The target is a CBS domain-containing protein from Halobacteria, possibly just one domain of it. Its site is mostly loop and strand, with hydrophobic side chains and exposed backbone bordered by acidic residues.

Target sequence: MIETTVETVTTPTTPTIDPETPVTEAAERLRTTEVSALVVLDSGTVVGVVTEGDIVALVAETGERPPVRAIMSTPVTTVASDATVFEAAERMRAAGVKHLPVVDDGVFLGLVSASSLAPYCSRHNVAVEWEDDPLRVDGSGTTGVTAGD

Starting minibinder, 92 residues: GKEEMIEKAEELIEELKEILEELEEKENPNQKEILITKSLISYLKYIKEAAEKGKDLKYKSKNIIEQLKNVLAKGLVKTPELKKVIKKIINL

Structure prediction before any mutation:
């Protein structure tokens, strides 16, 4: 049995954004990258995550274009690169998130998503974690089973 | 100018692809260095694309430079060729 680690399923996500980045720039980067979330760094430290859902919620509420710090998801849960995919999936479930920044020794390395973990999880362990899968709820695509969600 | 940035990005991408190939061929690959190298390639492709479209390169963020300095300071990269490219990117 080979335990797949986070580092093998991590999407390299560059560039990152900072808390002062306008949400319009964050939206543009999400539209043109293969990830559905961006990691927010402040002085090299991961301080938040901005998802497509965060931007949609903002647009539904207002026409304002605030900096990402106003809408980013906090507190942020991270995972080490040498963690197993099972550990990452459990952190996602426990925190109620579909994306985790991968951080080693305070250095941001990339992002893992629920969709990137799915192929590597055994059916008997991961099926429980995916029963609350938003994809099943209404087919909205919020589960991120593709790179473009 | 933008042609100079495109050319530098292309050169660094090719250097990183060679480094990536060597890292992946090792019997006991350093997965952190592989991930860092892939992230740098992705960053440089983004820079190249932005320059090709005539977009403002304000996305050369202070945060990327600080991350790369931390990578060097924390000893996450031991391969000399990769360290050298990281330093080039910091000065880009």
């Amino acid at each position: 049995m080979i335990e797949t680690t986070v580092e093998t399923v991590t999407t390299p996500t560059t560039p990152t954004i900072d808390p002062e980045t306008p949400v319009t720039e964050a939206a543009e980067r999400l539209r043109t990258t293969e990830v559905s979330a961006l990691v927010v760094l402040d002085s090299g430290t991961v301080v938040g995550v901005v998802t497509e859902g965060d931007i949609v919620a903002l647009v539904a509420e207002t026409g304002e274009r605030p900096p990402v710090r106003a809408i980013m998801s906090t507190p942020v849960t991270t995972v080490a690169s040498d963690a197993t995919v099972f550990e990452a999936a459990e952190r996602m479930r426990a925190a109620g998130v579909k994306h985790l920044p991968v951080v080693d020794d305070g250095v941001f390395l990339g992002l893992v998503s629920a969709s990137s973990l799915a192929p590597y999880c055994s059916r008997h362990n991961v099926a429980v974690e995916w029963e609350d899968d938003p994809l099943r709820v209404d087919g909205s695509g919020t589960t991120g089973v593709t790179a473009g969600d | 100018g933008k042609e100079e940035m495109i050319e530098k990005a292309e050169e660094l991408i090719e250097e990183l692809k060679e480094i990536l190939e060597e890292l992946e061929e090792k019997e006991n690959p350093n997965q952190k260095e592989i991930l860092i190298t892939k992230s740098l390639i992705s960053y440089l492709k983004y820079i190249k694309e932005a320059a090709e479209k005539g977009k403002d390169l304000k996305y050369k963020s202070k945060n990327i430079i600080e991350q790369l300095k931390n990578v060097l300071a924390k000893g996450l990269v031991k391969t000399p060729e990769l360290k050298k490219v990281i330093k080039k990117i910091i000065n880009l």

All structures here are modeled, so every effect on binding is a prediction, not a measurement.

The binder engages through its second and third helices. On helix 2, Leu35 and Ile36 rest against target Leu109, and Lys32 forms a salt bridge with target Asp104. On helix 3, Asn63 and Gln67 hydrogen-bond to the target's backbone. Each mutant is made from, and compared with, the best binder so far, called the parent.

## Position 74

Glutamate in place of Lys74 gives a predicted loss. The helix 3 lysine only grazes target Asp105 and Val107, yet the mutant cannot be placed reliably on the target. Repulsion from that aspartate is a plausible cause.

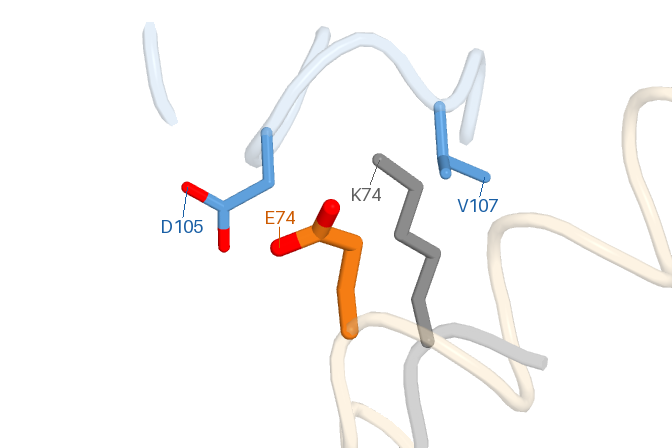
Glutamate (orange) replaces Lys74 (gray) beside target Asp105 and Val107 (blue). These views use one predicted model apiece and draw its polar contacts as dashes; the text goes by what most predictions agree on, which may be fewer bonds.

## Position 64

Threonine in place of Ile64 leaves predicted binding about the same. The isoleucine, on helix 3, brushes target Thr16, while threonine has no persistent partner. That faint contact appears dispensable, and the parent stays.

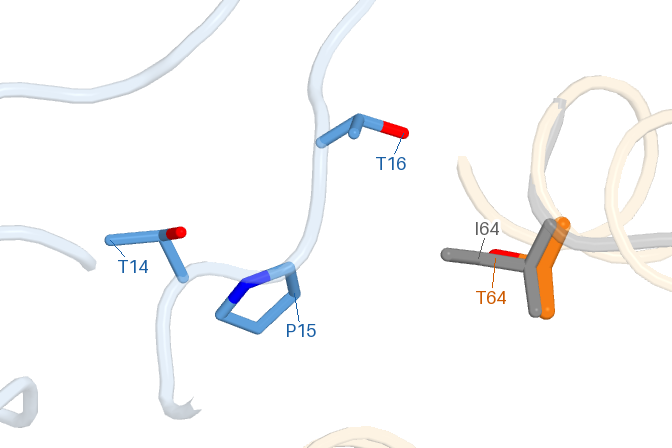
Threonine replaces Ile64 near target Thr14, Pro15 and Thr16.

## Positions 35 and 74

With lysine in place of Leu35 and asparagine in place of Lys74, a loss is predicted. The parent's leucine lies against target Thr10 and Leu109, whereas the mutant finds no convincing binding mode. A charge probably suits that patch poorly, though removing the lysine near target Asp105 may also matter.

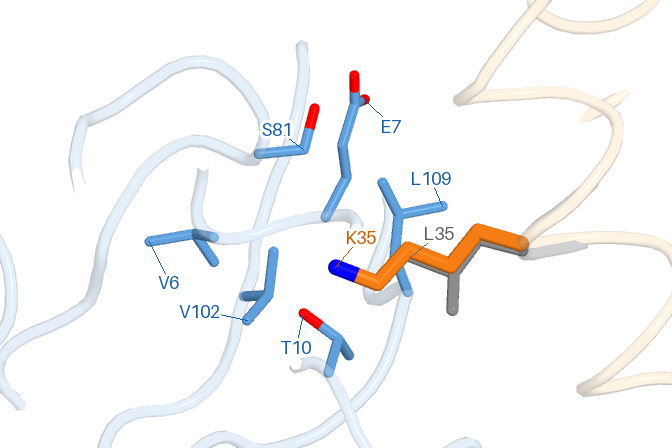
Lysine replaces Leu35, overlaid on the parent's pose, near target Glu7, Thr10 and Leu109.

## Positions 35 and 46

Histidine in place of Leu35 and phenylalanine in place of Tyr46 produce a predicted loss. Histidine brings polarity to the position facing target Leu109, and phenylalanine removes the hydroxyl from a helix 2 ring that meets target Pro15. The mutant's placement is uncertain, and either replacement could be responsible.

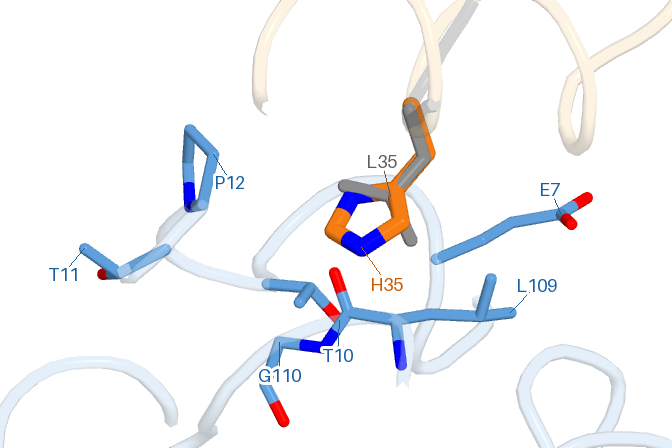
Histidine replaces Leu35, overlaid on the parent's pose, near target Thr10, Pro12 and Leu109.

## Position 31

Lysine in place of Gln31 is essentially neutral in the prediction. Both helix 2 side chains lean on target Glu7, and the added charge yields no salt bridge. Glutamine is retained.

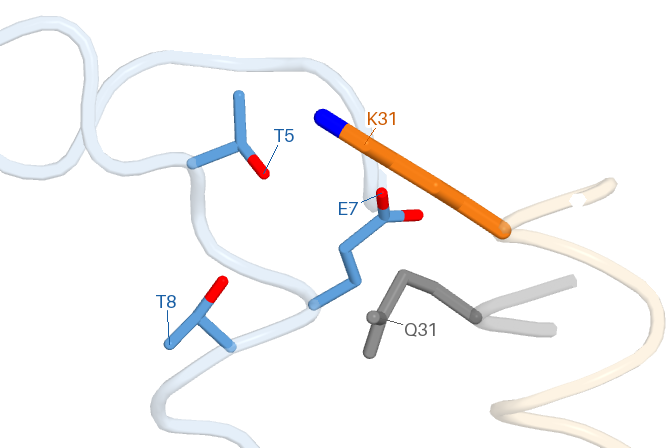
Lysine replaces Gln31 beside target Thr5, Glu7 and Thr8.

## Positions 42 and 43

Aspartate in place of Ser42, with tryptophan in place of Tyr43, makes no appreciable predicted difference. On helix 2, position 42 trades a glancing contact with target Thr14 for packing against Thr13, while position 43 loses its light touch on target Pro15. These changes may offset each other, and neither is kept.

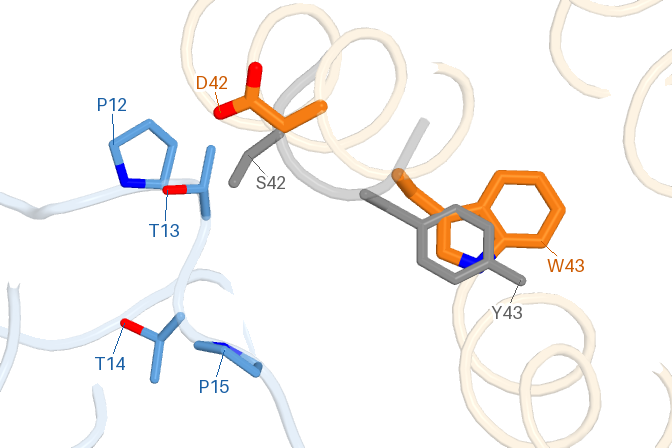
Aspartate and tryptophan replace Ser42 and Tyr43 along target Pro12 to Pro15.

## Positions 31 and 38

Arginines in place of Gln31 and Lys38 leave the prediction level. They preserve the respective contacts with target Glu7 and Pro12, and binder Leu35 now reaches that glutamate too. The larger side chains seem to do the same job, so the parent stands.

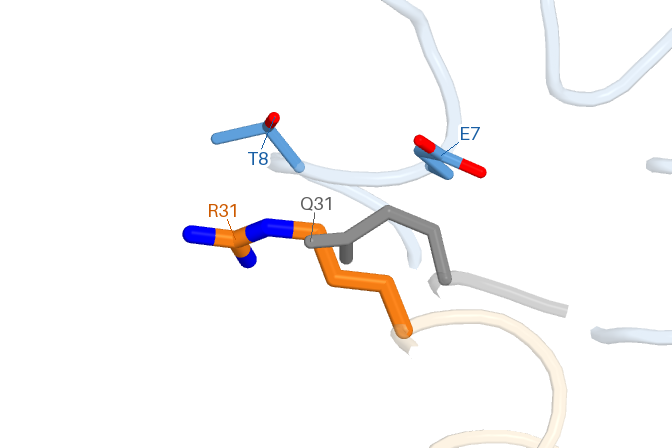
Arginine replaces Gln31 beside target Glu7 and Thr8.

## Positions 55 and 64

Histidines in place of Lys55 and Ile64 bring neither a predicted gain nor a loss. Loop position 55 has no lasting partner before or after. Position 64 loses its marginal contact with target Thr16, and binder Gln67 its packing with target Leu41, apparently at little cost. Neither histidine is kept.

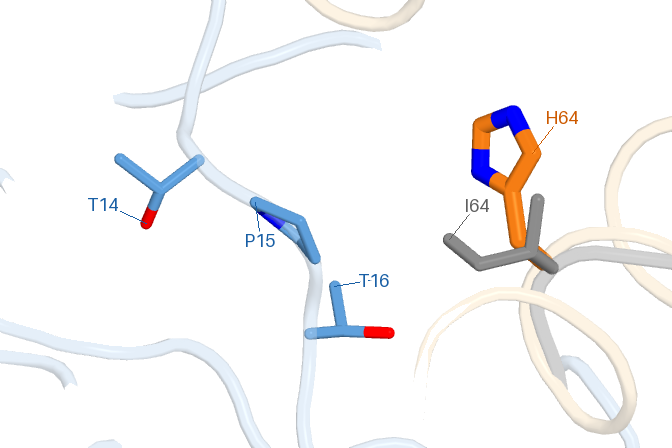
Histidine replaces Ile64 near target Thr14, Pro15 and Thr16.

## Positions 35 and 74 again

Phenylalanine in place of Leu35 and tyrosine in place of Lys74 lead to a predicted loss. No dependable complex emerges. A ring may be too bulky where leucine fits against target Thr10 and Leu109, but tyrosine near target Asp105 could equally be at fault.

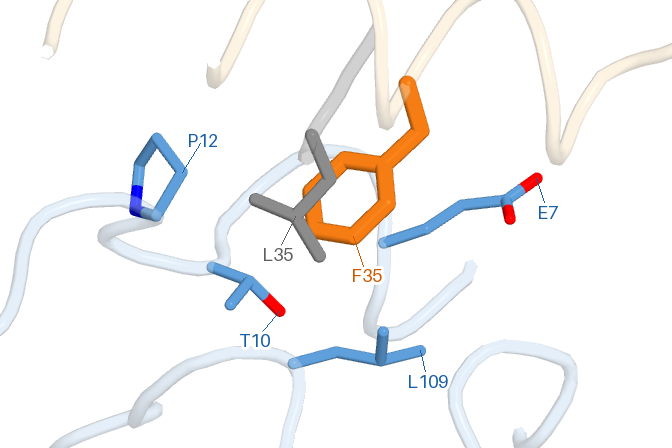
Phenylalanine replaces Leu35 among target Glu7, Thr10, Pro12 and Leu109.

## Position 42

Methionine in place of Ser42 gives a predicted gain, and this mutant becomes the parent. Serine scarcely reaches target Thr14, whereas methionine settles against target Pro12. Its flexible, nonpolar chain plausibly suits the proline ring.

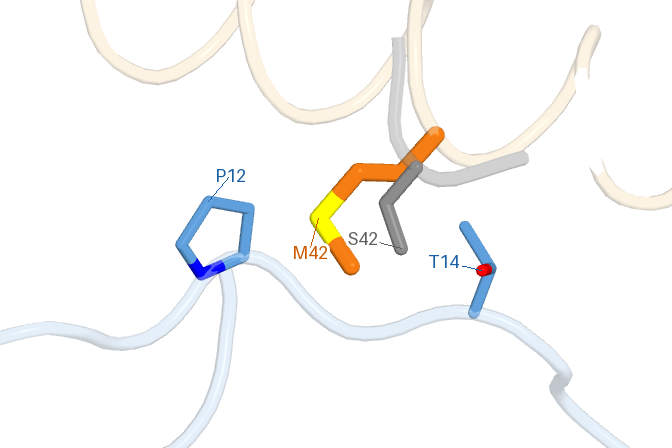
Methionine replaces Ser42 beside target Pro12 and Thr14.

## Positions 32 and 55

Arginine in place of Lys32 and tyrosine in place of Lys55 cause a large predicted loss. In this parent both lysines form salt bridges, to target Asp104 and Glu28 respectively. The mutant has no reliable placement, and disturbing either pair could explain that.

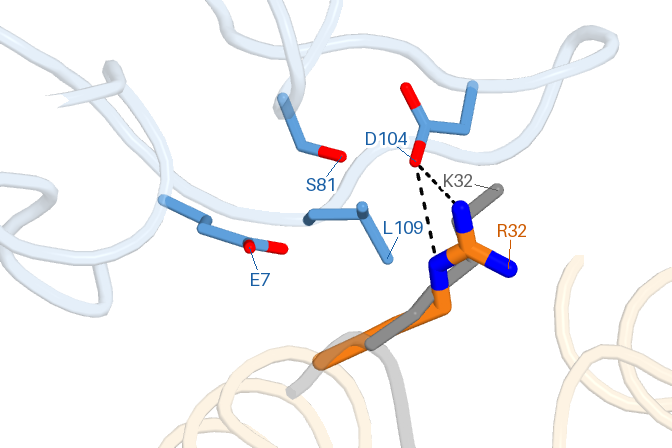
Arginine replaces Lys32 near target Glu7, Ser81, Asp104 and Leu109.

## Positions 51 and 55

Isoleucine in place of Ala51, with tyrosine in place of Lys55, brings a predicted gain, and both carry forward. The contacts do not explain it. Neither Ile51, on helix 2, nor Tyr55 steadily engages the target, the bridge to target Glu28 disappears, and binder Lys32 packs less against target Asp104. Tyrosine's acceptability here does cast suspicion on arginine in the preceding mutant.

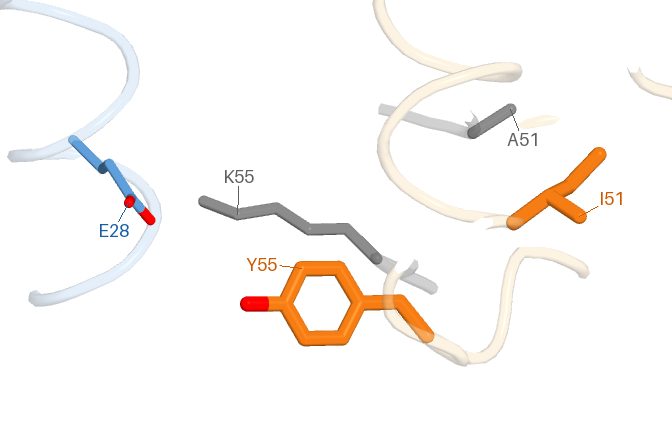
Isoleucine and tyrosine replace Ala51 and Lys55, shown with target Glu28.

## Positions 1 and 32

For serine in place of Gly1 and arginine in place of Lys32, the predicted loss is large. The terminal glycine has no regular partner, while Lys32 pairs with target Asp104, and the mutant lacks a credible pose. Arginine is again the likelier culprit: it preserves the charge, but its broad guanidinium group may not fit.

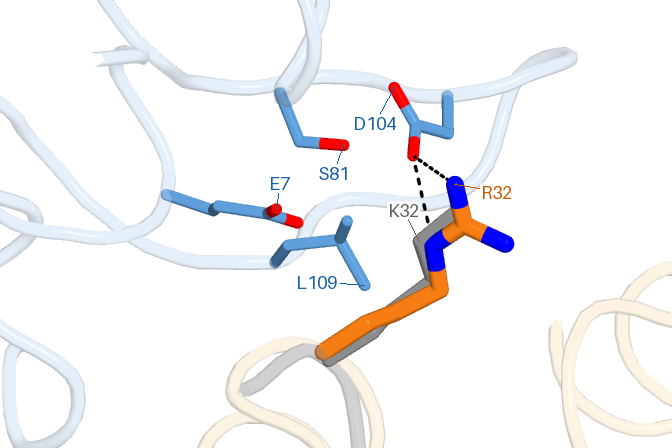
Arginine replaces Lys32 beside target Asp104, with Ser81 and Leu109 also shown.

## Positions 38 and 59

Tyrosine in place of Lys38 and phenylalanine in place of Tyr59 result in a large predicted loss. Lys38 lies along target Pro12, whereas Tyr59, on helix 3, makes no sustained contact. Crowding at the proline is possible, but without a trustworthy pose or separate mutants, the missing hydroxyl cannot be excluded.

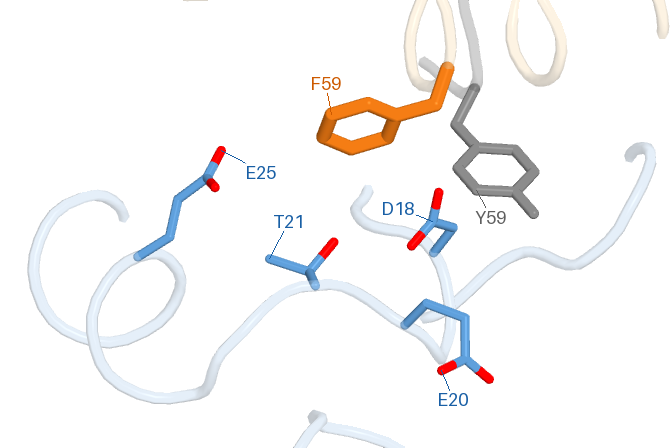
Phenylalanine replaces Tyr59 near target Asp18, Glu20, Thr21 and Glu25.

## Position 43

Glutamine in place of Tyr43 yields a predicted gain and is kept. Tyrosine skims target Thr14 and Thr16, and glutamine only the latter. Elsewhere, binder Lys60 gains a salt bridge to target Asp18, while binder Tyr55 and Glu66 meet target Glu25 and Ser43. Binder Met42, Tyr46 and Gln67 lose, respectively, packing with target Pro12, a hydrogen bond to Arg29 and packing with Val107. The smaller side chain may let the binder reseat.

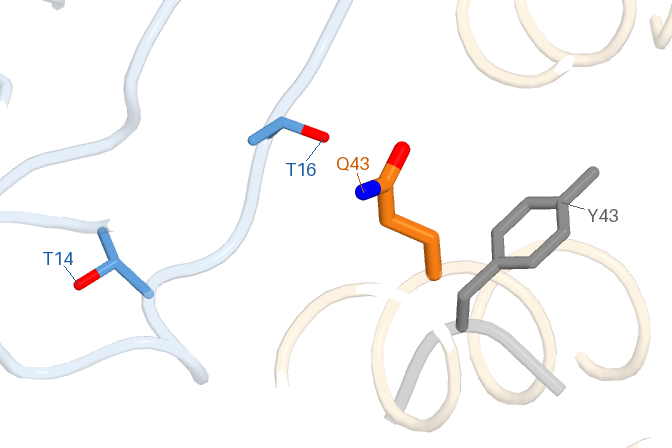
Glutamine replaces Tyr43 near target Thr14 and Thr16.

## Positions 42 and 47

With serine in place of Met42 and leucine in place of Ile47, a gain is predicted, and both enter the parent. Methionine by now rests on target Thr13; serine keeps that contact and adds a hydrogen bond to its backbone. Position 47, on helix 2, has no steady partner either way. Binder Asn70 also gains backbone hydrogen bonds to target Asp105 and Gly106 and contact with Val107. The preference at position 42 may depend on how the binder sits, although leucine could contribute.

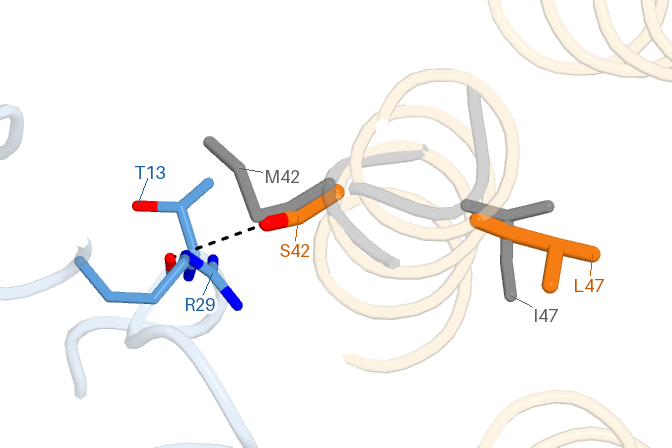
Serine and leucine replace Met42 and Ile47, shown with target Thr13 and Arg29.

## Position 46

Asparagine in place of Tyr46 gives a predicted loss. Tyrosine hydrogen-bonds to target Glu25 and lies against Arg29, while asparagine only grazes target Pro15 and Arg29, apparently too short for either job. Binder Lys32 also leaves target Leu109, and binder Asn70 loses its bond to target Gly106. Tyrosine stays.

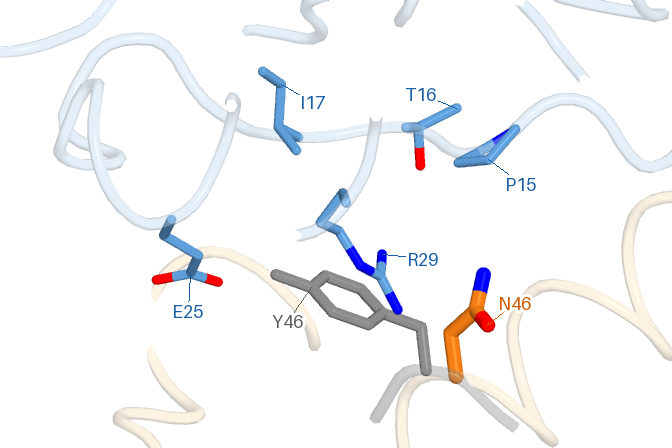
Asparagine replaces Tyr46 near target Pro15, Glu25 and Arg29.

## Positions 70 and 74

Arginine in place of Asn70 and histidine in place of Lys74 produce a predicted gain, and both are kept. From helix 3, asparagine bonds to the backbone of target Asp105 and Gly106. Arginine instead bonds to the backbone of target Ser43, Gly44 and Gly106, and to Thr45. Histidine preserves lysine's contact with target Asp105. Arginine's spanning of two loops is the likely benefit, though no mutant isolates it.

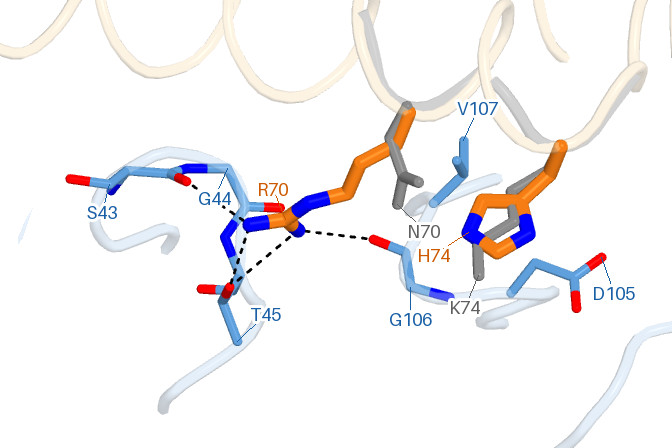
Arginine and histidine replace Asn70 and Lys74 beside target Ser43 to Thr45 and Asp105 to Val107.

## The resulting binder

This last mutant is the best overall, with a large predicted gain over the start. It carries Gln43, Leu47, Ile51, Tyr55, Arg70 and His74, with Ser42 restored.

Final sequence: GKEEMIEKAEELIEELKEILEELEEKENPNQKEILITKSLISQLKYLKEAIEKGYDLKYKSKNIIEQLKRVLAHGLVKTPELKKVIKKIINL

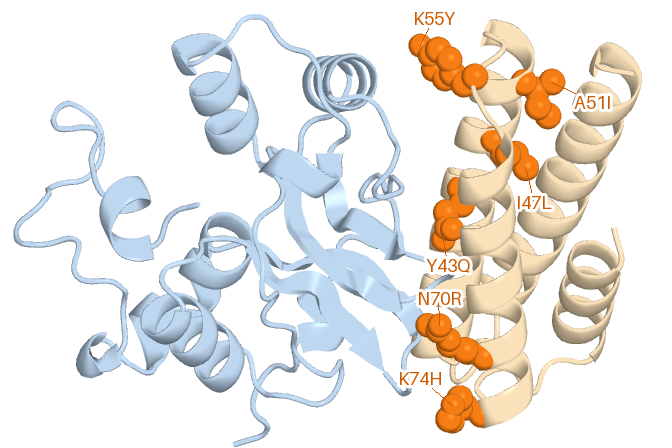
The final complex shows the target in pale blue, the binder in pale orange and side chains differing from the start as orange spheres.

On helix 2, the predictions favor lysine at 32 facing target Asp104, aliphatic residues at 35 and 36 against target Thr10, Pro12 and Leu109, and tyrosine at 46 reaching target Glu25 and Arg29. In the final arrangement, serine suits position 42 and glutamine position 43.

On helix 3, the favored design uses polar side chains at 63, 67 and 70 to hydrogen-bond to exposed target backbone, with binder Lys60 pairing with target Asp18 and Glu25. Positions 36, 60, 63 and 67 are never varied, so their roles rest on modeled contacts alone.

The predictions disfavor glutamate at 74 and asparagine at 46. On the less direct evidence of paired replacements, they also argue against arginine at 32, charged or aromatic residues at 35, and tyrosine at 38 combined with phenylalanine at 59.